# Fitting a minibinder to a nitroreductase domain

The target is a nitroreductase domain-containing protein from Alphaproteobacteria, and the sequence used here may be just one domain of it.

Target sequence: MNPLFKQRHSGYSFDKTKPVSAFVLKDLLNAARWAPSCYGEEPWRYIICEKDHKNGAYEKVFHALAKPNQEWAKNAPLLIISVADYTFRKTGKNNRWAAHDTGAASAYLCLQAAASGLMAHQMGGFNGPELILEFGLPDDCIPMAVIAVGYEDSSAPPKERSRNPFSYNFYEGAWKKGIKDPR

The binder is a helical miniprotein of 72 residues.

Starting sequence: PTEDEMVDVMVAFLAKHPESAQEVFLMYLSPEETEEFLAVLASGDPEKLREKTREYVRKAKEFAENGPGASW

Predicted starting complex, target first:
């Protein structure tokens, strides 16, 4: 397994002294855009909110965060809103894979962040209707997550992580025919 | 932003994407509240839809002010 899958983690401590460069940001976005999507629809949209950018966007998204998320995300130099567009462009029909495919692109973004020495942590704790209104999202679009991105504070203690046994999540040929853990 | 403005944007989404409405509700509503909302959506009654959407908007605000802050 590529080591990036375990290196990527969702910590709570950002180094306030280290900004994310425009070059590194473009690497994150380029990684996201290479995710696969149903019919190649690419239903994801990303709104980039930089803390020191004087356009008010960071303050708007931060205000919409749930209070517990505000406590740790306040030190992230970058907040990215992931948005899913629920309309297929060609047919005008509802795209039931919009959230699924946007989640894939965001996972690619977070893996690239780890590859670039960054930490990325996604939040679902926010006021969705407020974000729709404040950022003028069209009636096809729902915000999926706010992604806090930055360099991790080197003083943060390491956090042990675990996953369920293979047999809990992975099945051979039939529901609940669990696969054994790898050696 | 005003409560009425937030209700307007949510009603617009729900009217256009009723098939996806349940995915939107899960963060802020209980299973029972979600069933009620889906029933109102299916009824086609615009006044009931607007009233239920206002309850949703108030729950979203409460979630932001007092909720646990889901993250991953």
């Amino acid at each position: 397994m590529n080591p990036l899958f375990k290196q990527r983690h969702s910590g709570y401590s950002f180094d306030k002294t280290k900004p994310v460069s425009a070059f590194v940001l473009k690497d994150l976005l380029n990684a996201a855009r290479w995710a696969p999507s149903c019919y190649g629809e690419e239903p994801w949209r990303y709104i980039i909110c930089e803390k020191d950018h004087k356009n008010g966007a960071y303050e708007k998204v931060f205000h919409a965060l749930a209070k517990p998320n505000q406590e740790w995300a306040k030190n992230a130099p970058l907040l990215i809103i992931s948005v899913a567009d629920y309309t297929f462009r060609k047919t005008g029909k509802n795209n039931r894979w919009a959230a699924h495919d946007t989640g894939a692109a965001s996972a690619y973004l977070c893996l690239q962040a780890a590859a670039s020495g960054l930490m990325a942590h996604q939040m679902g704790g926010f006021n969705g209707p407020e974000l729709i209104l404040e950022f003028g999202l069209p009636d096809d679009c729902i915000p999926m997550a706010v992604i806090a991105v930055g360099y991790e504070d080197s003083s943060a203690p390491p956090k042990e992580r675990s996953r369920n046994p293979f047999s809990y999540n992975f099945y051979e040929g039939a529901w609940k025919k669990g696969i054994k853990d790898p050696r | 932003p005003t409560e009425d403005e937030m209700v307007d944007v949510m009603v617009a989404f729900l009217a256009k994407h009723p098939e996806s409405a349940q995915e939107v509700f899960l963060m802020y509503l209980s299973p029972e509240e979600t069933e009620e909302f889906l029933a109102v959506l299916a009824s086609g009654d615009p006044e009931k839809l607007r009233e239920k959407t206002r309850e949703y908007v108030r729950k979203a605000k409460e979630f932001a002010e007092n909720g646990p802050g889901a993250s991953w």

The site includes a target helix carrying P129, I132 and L133, a strand carrying I142, and loops presenting Y86, N94, D139 and D140. It extends along the strand H121 to M123 and the loop that follows. All structures, outcomes and effects on binding described here are predicted by computation, and none has been measured.

Each step mutates the baseline, meaning the best design so far. Mutations always refer to the binder.

## Around the target's Y86 and I142

Problem 1. Binder E19 rests against target N94, and binder V24 against target I142. What does E19R+V24A do?

Solution. The variant is far inferior by the score and is dropped. R19 finds no lasting contact, and A24 leaves I142, only grazing target Y86. Lost hydrophobic packing may be responsible, but so may the charge reversal.

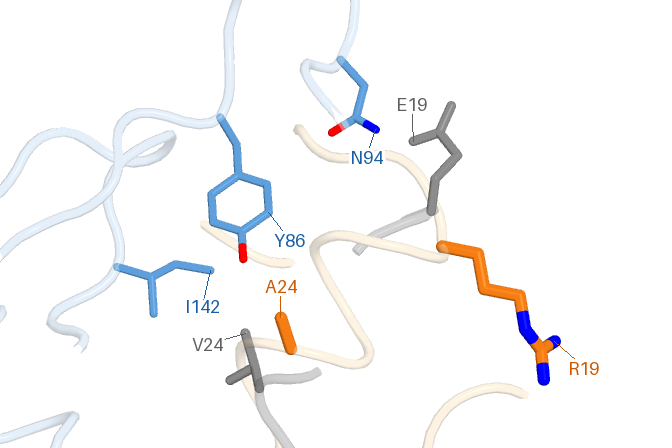
E19R+V24A near target Y86, N94 and I142, with old side chains in gray, new ones in orange and target residues in blue. The close-ups each come from a single predicted structure, whose polar contacts are dashed; the text follows the consensus of the predictions, so the two can differ.

Problem 2. Binder H17 lies against target Y86 and T87 and hydrogen-bonds to T87, N94, D140 and the Y86 backbone. How does H17Y fare?

Solution. It scores about the same, so histidine stays. Tyrosine touches all these residues but hydrogen-bonds only to T87, while binder E19 gains a bond to N94. Broader packing may offset the lost polar contacts.

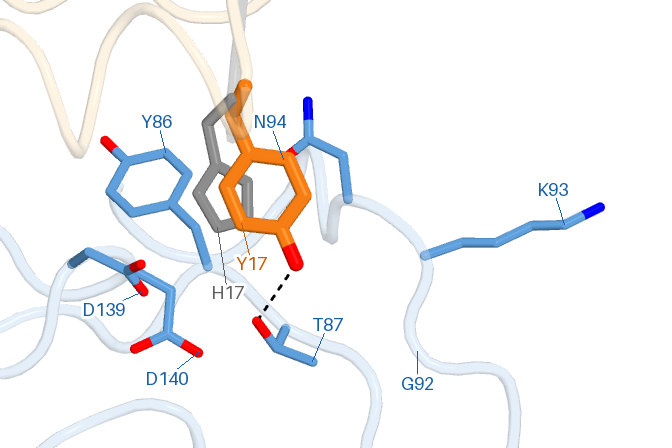
H17Y beside target Y86, T87, N94 and D140.

Problem 3. Binder F13 sits against target Y86, D140 and I142, while binder G69 skims target A66, P68, N69 and G125. What follows from F13H+G69F?

Solution. By the score, this pair is far inferior and is discarded. The binder cannot be placed reliably, so there are no new contacts to interpret. A more polar ring may suit I142 poorly, or the binder's loop may need glycine's flexibility.

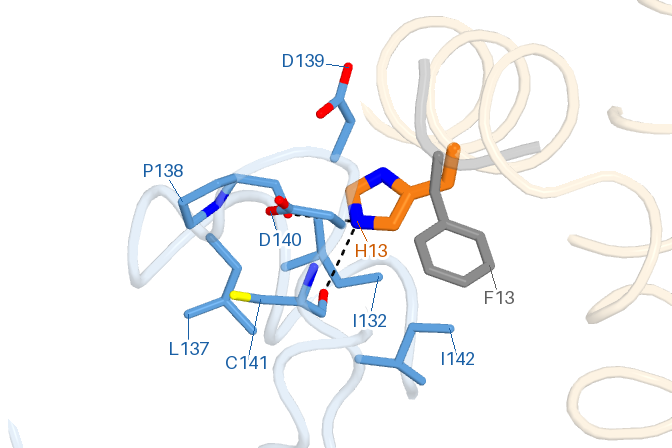
F13H with target I132, D139, D140 and I142.

## Along the target's G125 loop, P129 helix and neighboring surface

Problem 4. Binder F63 leans on target G125. What happens when F63E exchanges the ring for an acid?

Solution. The score hardly moves, and the baseline stands. E63 has no stable partner, and binder Y28 loses its hydrogen bond to the target's G128 backbone. Both lost contacts therefore seem dispensable.

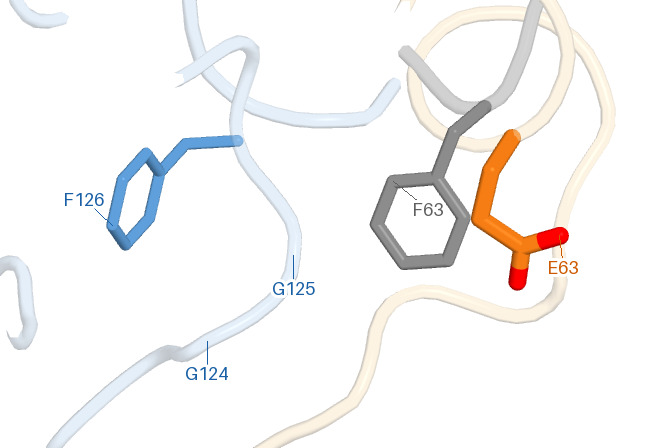
F63E beside target G124, G125 and F126.

Problem 5. Binder V24 meets target I142, while binder Y56 and P68 brush target P129 and P68, respectively. How does V24Y+Y56F+P68I compare?

Solution. It is inferior by the score and is not kept. Y24 still meets I142, and the other new side chains make only glancing contact. Binder E23 loses its hydrogen bond to target Y86, and binder Y28 its bonds to the target's F126 and G128 backbone. The bulky tyrosine may displace its neighbors, although its effect is not isolated.

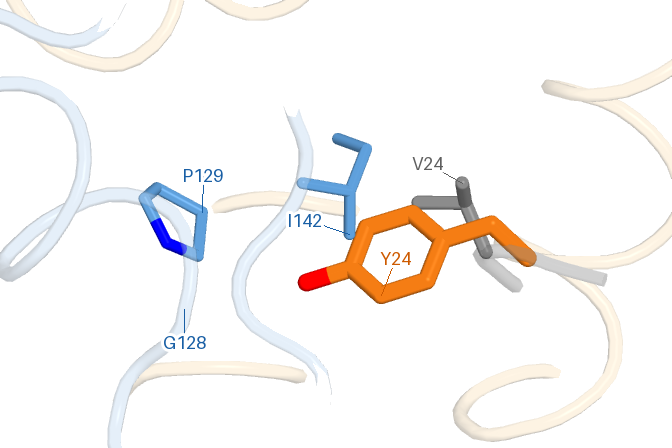
V24Y with target G128, P129 and I142.

Problem 6. Binder V9 touches target I132, binder F63 touches target G125, and binder P46 has no regular partner. What does V9A+P46A+F63E bring?

Solution. The result is about level with the baseline, which remains. A9 and E63 only graze the target, while binder M6 picks up target L133, perhaps compensating for the smaller side chain at position 9.

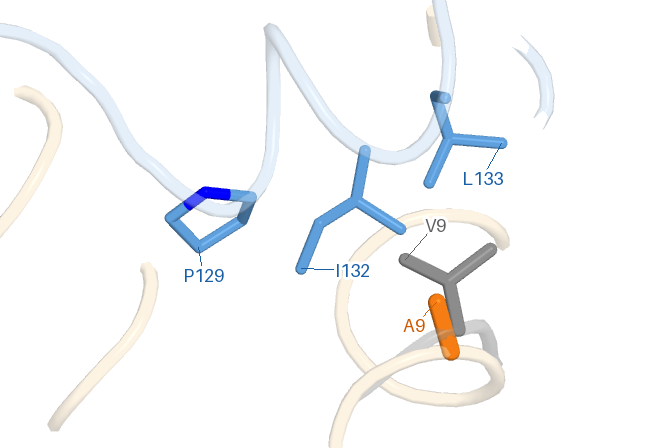
V9A facing target P129, I132 and L133.

Problem 7. Binder P1 lies against target E130, L133 and E134. Does P1H make a difference?

Solution. Hardly any by the score, so proline stays. Histidine keeps L133 and E134 but not E130, and binder M6 and V9 now also reach L133. A chain end probably adapts easily.

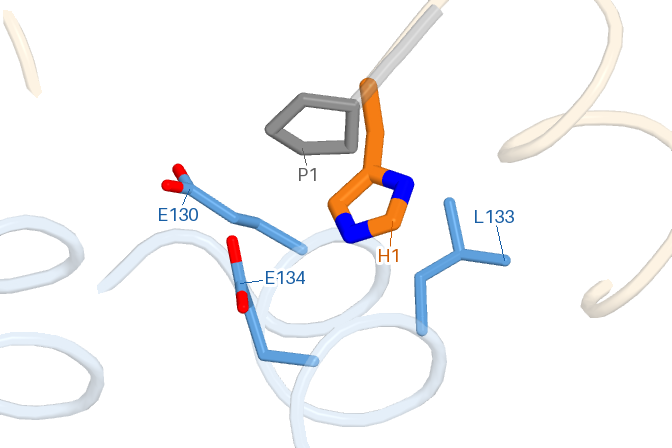
P1H beside target E130, L133 and E134.

Problem 8. Binder A60 rests on target P129. What comes of the larger side chain in A60H?

Solution. The designs score about equally, leaving the baseline in place. H60 touches target N127 and P129 and hydrogen-bonds to the F126 and G128 backbone, while binder Y28 loses its bonds to those same residues. One donor apparently replaces another without net gain.

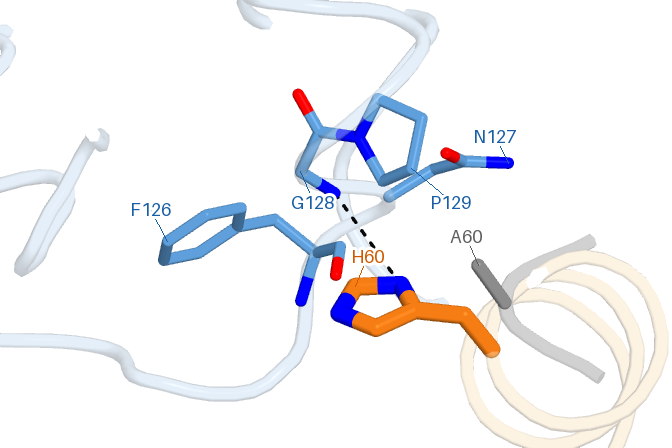
A60H with target F126, N127, G128 and P129.

Problem 9. Binder K16 forms salt bridges with target D139 and D140. Binder A64 touches target N127 and shares a backbone hydrogen bond with target K67. How does K16Q+A64D fare?

Solution. The pair proves inferior by the score and is set aside. D64 adds hydrogen bonds to N127, but neutral Q16 scarcely reaches the aspartates, and binder E23 loses its bond to target Y86. Losing the salt bridges plausibly outweighs the gains, though D64 may carry its own cost.

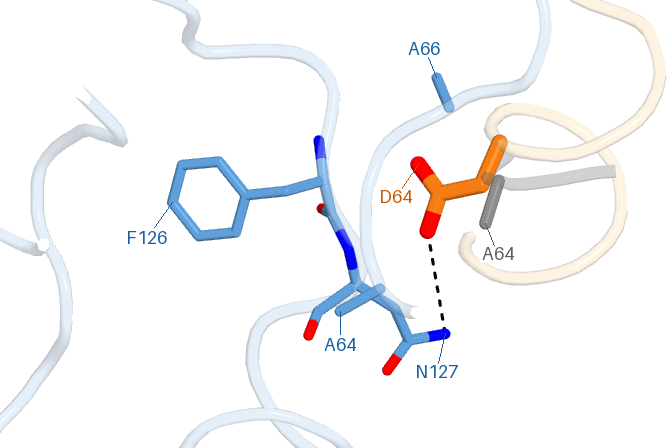
A64D near target A66, F126 and N127.

Problem 10. Binder V9, V57 and A64 touch target I132, P129 and N127, respectively. What is the effect of V9L+V57A+A64Q?

Solution. This variant is inferior by the score, so the baseline holds. L9 adds target L133, and Q64 hydrogen-bonds to target N127 and the H63 backbone, but A57 lets go of P129. Exposed hydrogen bonds compete with water and may not repay lost nonpolar packing.

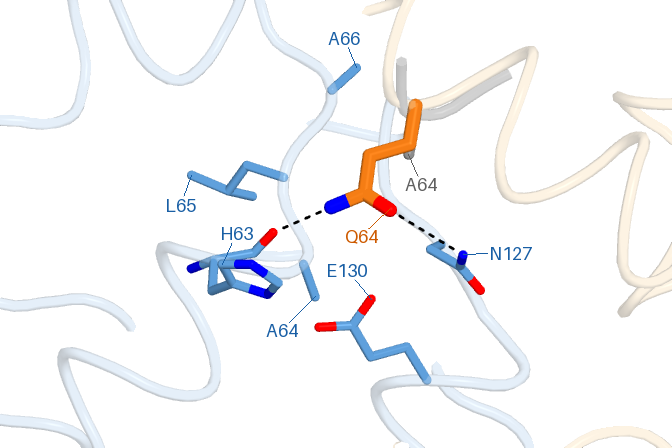
A64Q near target H63, A64 and N127.

## The binder's helices and C-terminal tail

Problem 11. Binder E5 touches target L133, and binder S20 lies against target Y86 while hydrogen-bonding to N94. What does E5K+S20N do?

Solution. It is superior by the score and becomes the baseline. Both positions keep their partners, while binder M6 gains target L133 and binder F13 gains target C141. Asparagine may fit Y86 better, or lysine may suit the acidic target helix, but the contacts do not settle the cause.

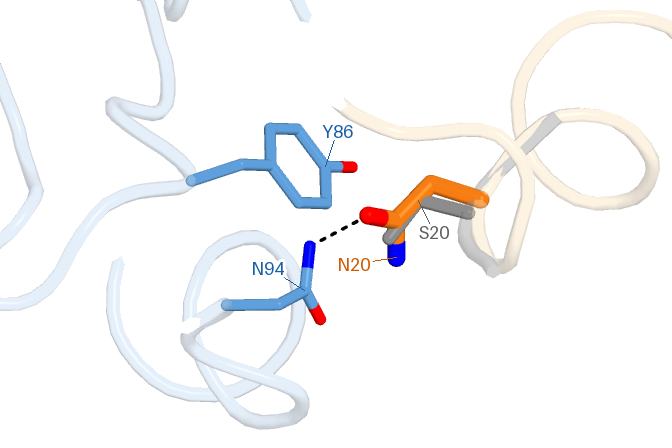
S20N beside target Y86 and N94.

Problem 12. Binder K5 touches target L133, binder L14 has no lasting target contact, and binder A70 pairs its backbone with target G124 and G125. How does K5Q+L14F+A70I compare?

Solution. The combination is superior by the score, and all three mutations carry forward. Q5 retains L133, and F14 stays off the target. I70 keeps the pairing, packs against G124 and adds a backbone hydrogen bond to target N69. A better-seated tail or firmer packing within the binder could explain the gain.

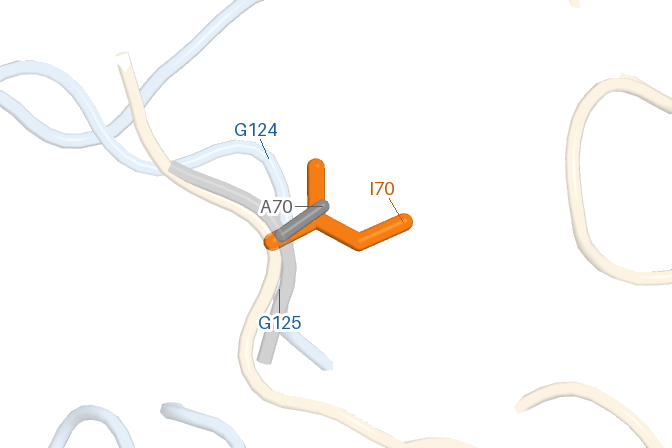
A70I beside target G124 and G125.

Problem 13. Binder V24 touches target I142, while binder S71 hydrogen-bonds to target H121 and lies against it and M123. What follows from V24I+S71G?

Solution. The design is far inferior by the score and is dropped. I24 still touches I142, but G71 only skims the target strand, and binder I70 loses its bond to target N69. Glycine probably loosens the tail, though a cost from isoleucine cannot be excluded.

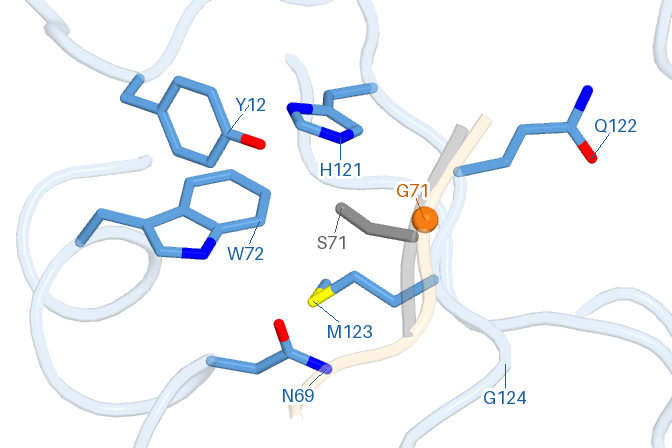
S71G with target N69, H121, Q122 and M123.

Problem 14. Binder V24 contacts target I142 from within a helix. What does V24P do on its own?

Solution. Proline is inferior by the score, so valine stays. P24 makes no sustained target contact. Losing I142 is a likely cause, as is strain from proline, which lacks the backbone NH that a helix normally uses.

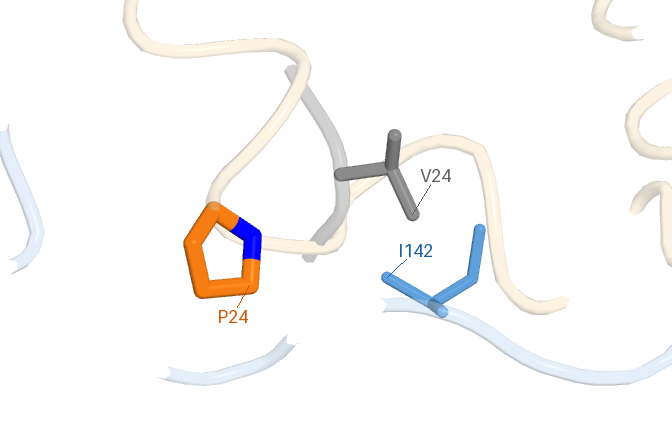
V24P with target I142.

Problem 15. Binder Q5, F63 and I70 rest against target L133, G125 and G124, respectively. How does Q5E+F63Y+I70A fare?

Solution. It roughly ties with the baseline, which is retained. E5 and Y63 keep the same partners. A70 loses the packing against G124 but preserves the backbone hydrogen bonds, including that to target N69. The backbone thus seems to matter more here than the side chain.

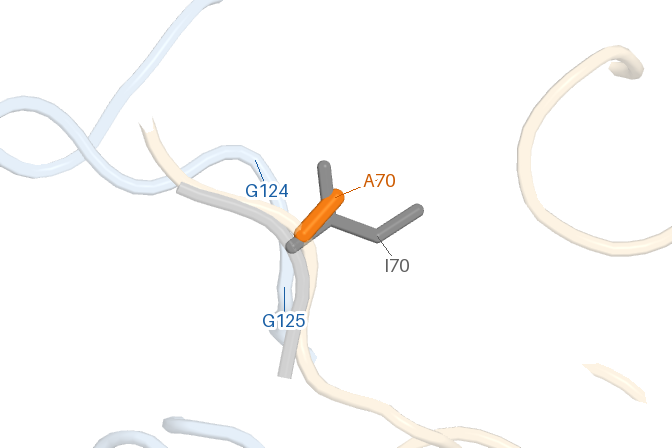
I70A beside target G124 and G125.

Problem 16. Binder Q22 sits in a helix and has no consistent contact with the target. What comes of Q22R?

Solution. By the score, the mutant is superior, and it becomes the baseline. R22 also lacks a steady partner, but binder M27 now reaches target I142. The effect may be indirect, through charge or helix position, and the contacts do not fully explain it.

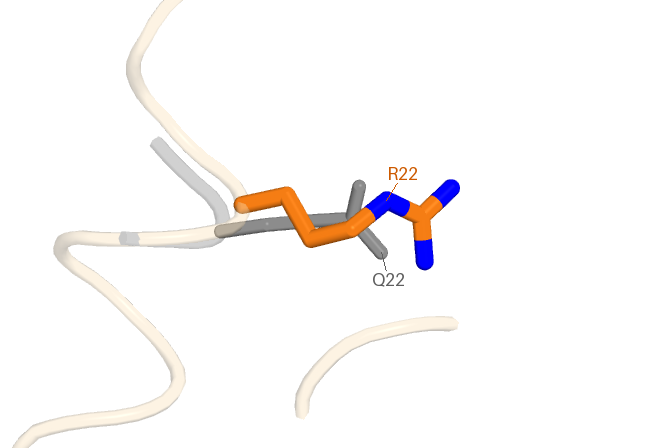
Q22R, with no target residue near enough to be drawn.

Problem 17. Binder E47 has no regular target partner, and binder F63 leans on target G125. What does E47A+F63E change?

Solution. The score is essentially unchanged, and neither mutation is kept. A47 stays off the target, while E63 just brushes target A66 and G125. Once again, the ring at position 63 appears optional.

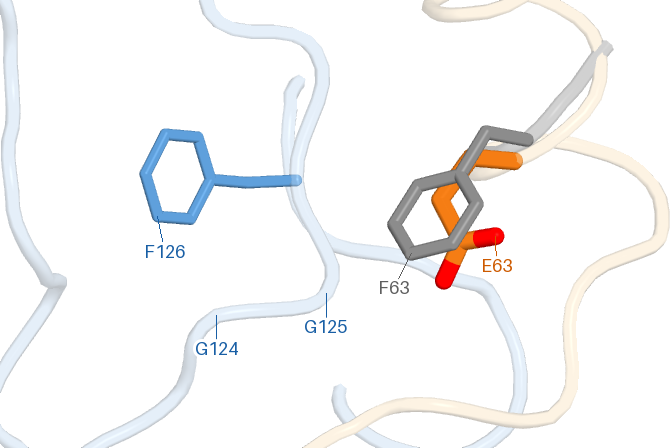
F63E near target G124, G125 and F126.

## The interface as a whole

The best design comes from step 16 and is far superior to the start by the score. It carries E5Q+L14F+S20N+Q22R+A70I, and its interface is predicted with confidence.

Final sequence: PTEDQMVDVMVAFFAKHPENAREVFLMYLSPEETEEFLAVLASGDPEKLREKTREYVRKAKEFAENGPGISW

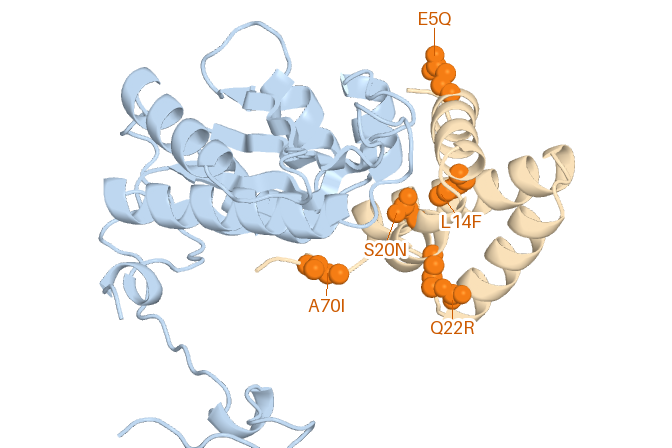
The final complex, with the target in pale blue, the binder in pale orange and side chains that differ from the start as orange spheres.

The predictions favor a nonpolar binder face, with M6, V9, M10 and V57 against the target's P129 helix and F13, V24 and M27 against target I142. Beside this face, they favor positive K16 at target D139 and D140, and polar N20 and E23 at target Y86. In the tail, the favored design bonds the backbone of position 70 to target G124 and G125, offers S71 as a hydrogen-bond partner to target H121, and lays binder W72, which is never varied, along the target strand. Arginine is preferred to glutamine at binder position 22, despite having no direct partner.

Binder positions 1, 17, 60 and 63 tolerate the substitutions tried. The predictions disfavor proline at position 24, and the alanine, tyrosine and isoleucine variants there are inferior too, though each carries other mutations. With the same caution, they argue against giving up the binder's F13 ring, K16 charge, V57 packing, G69 flexibility or S71 hydroxyl. Overall, they favor preserving these features over adding hydrogen bonds around target N127.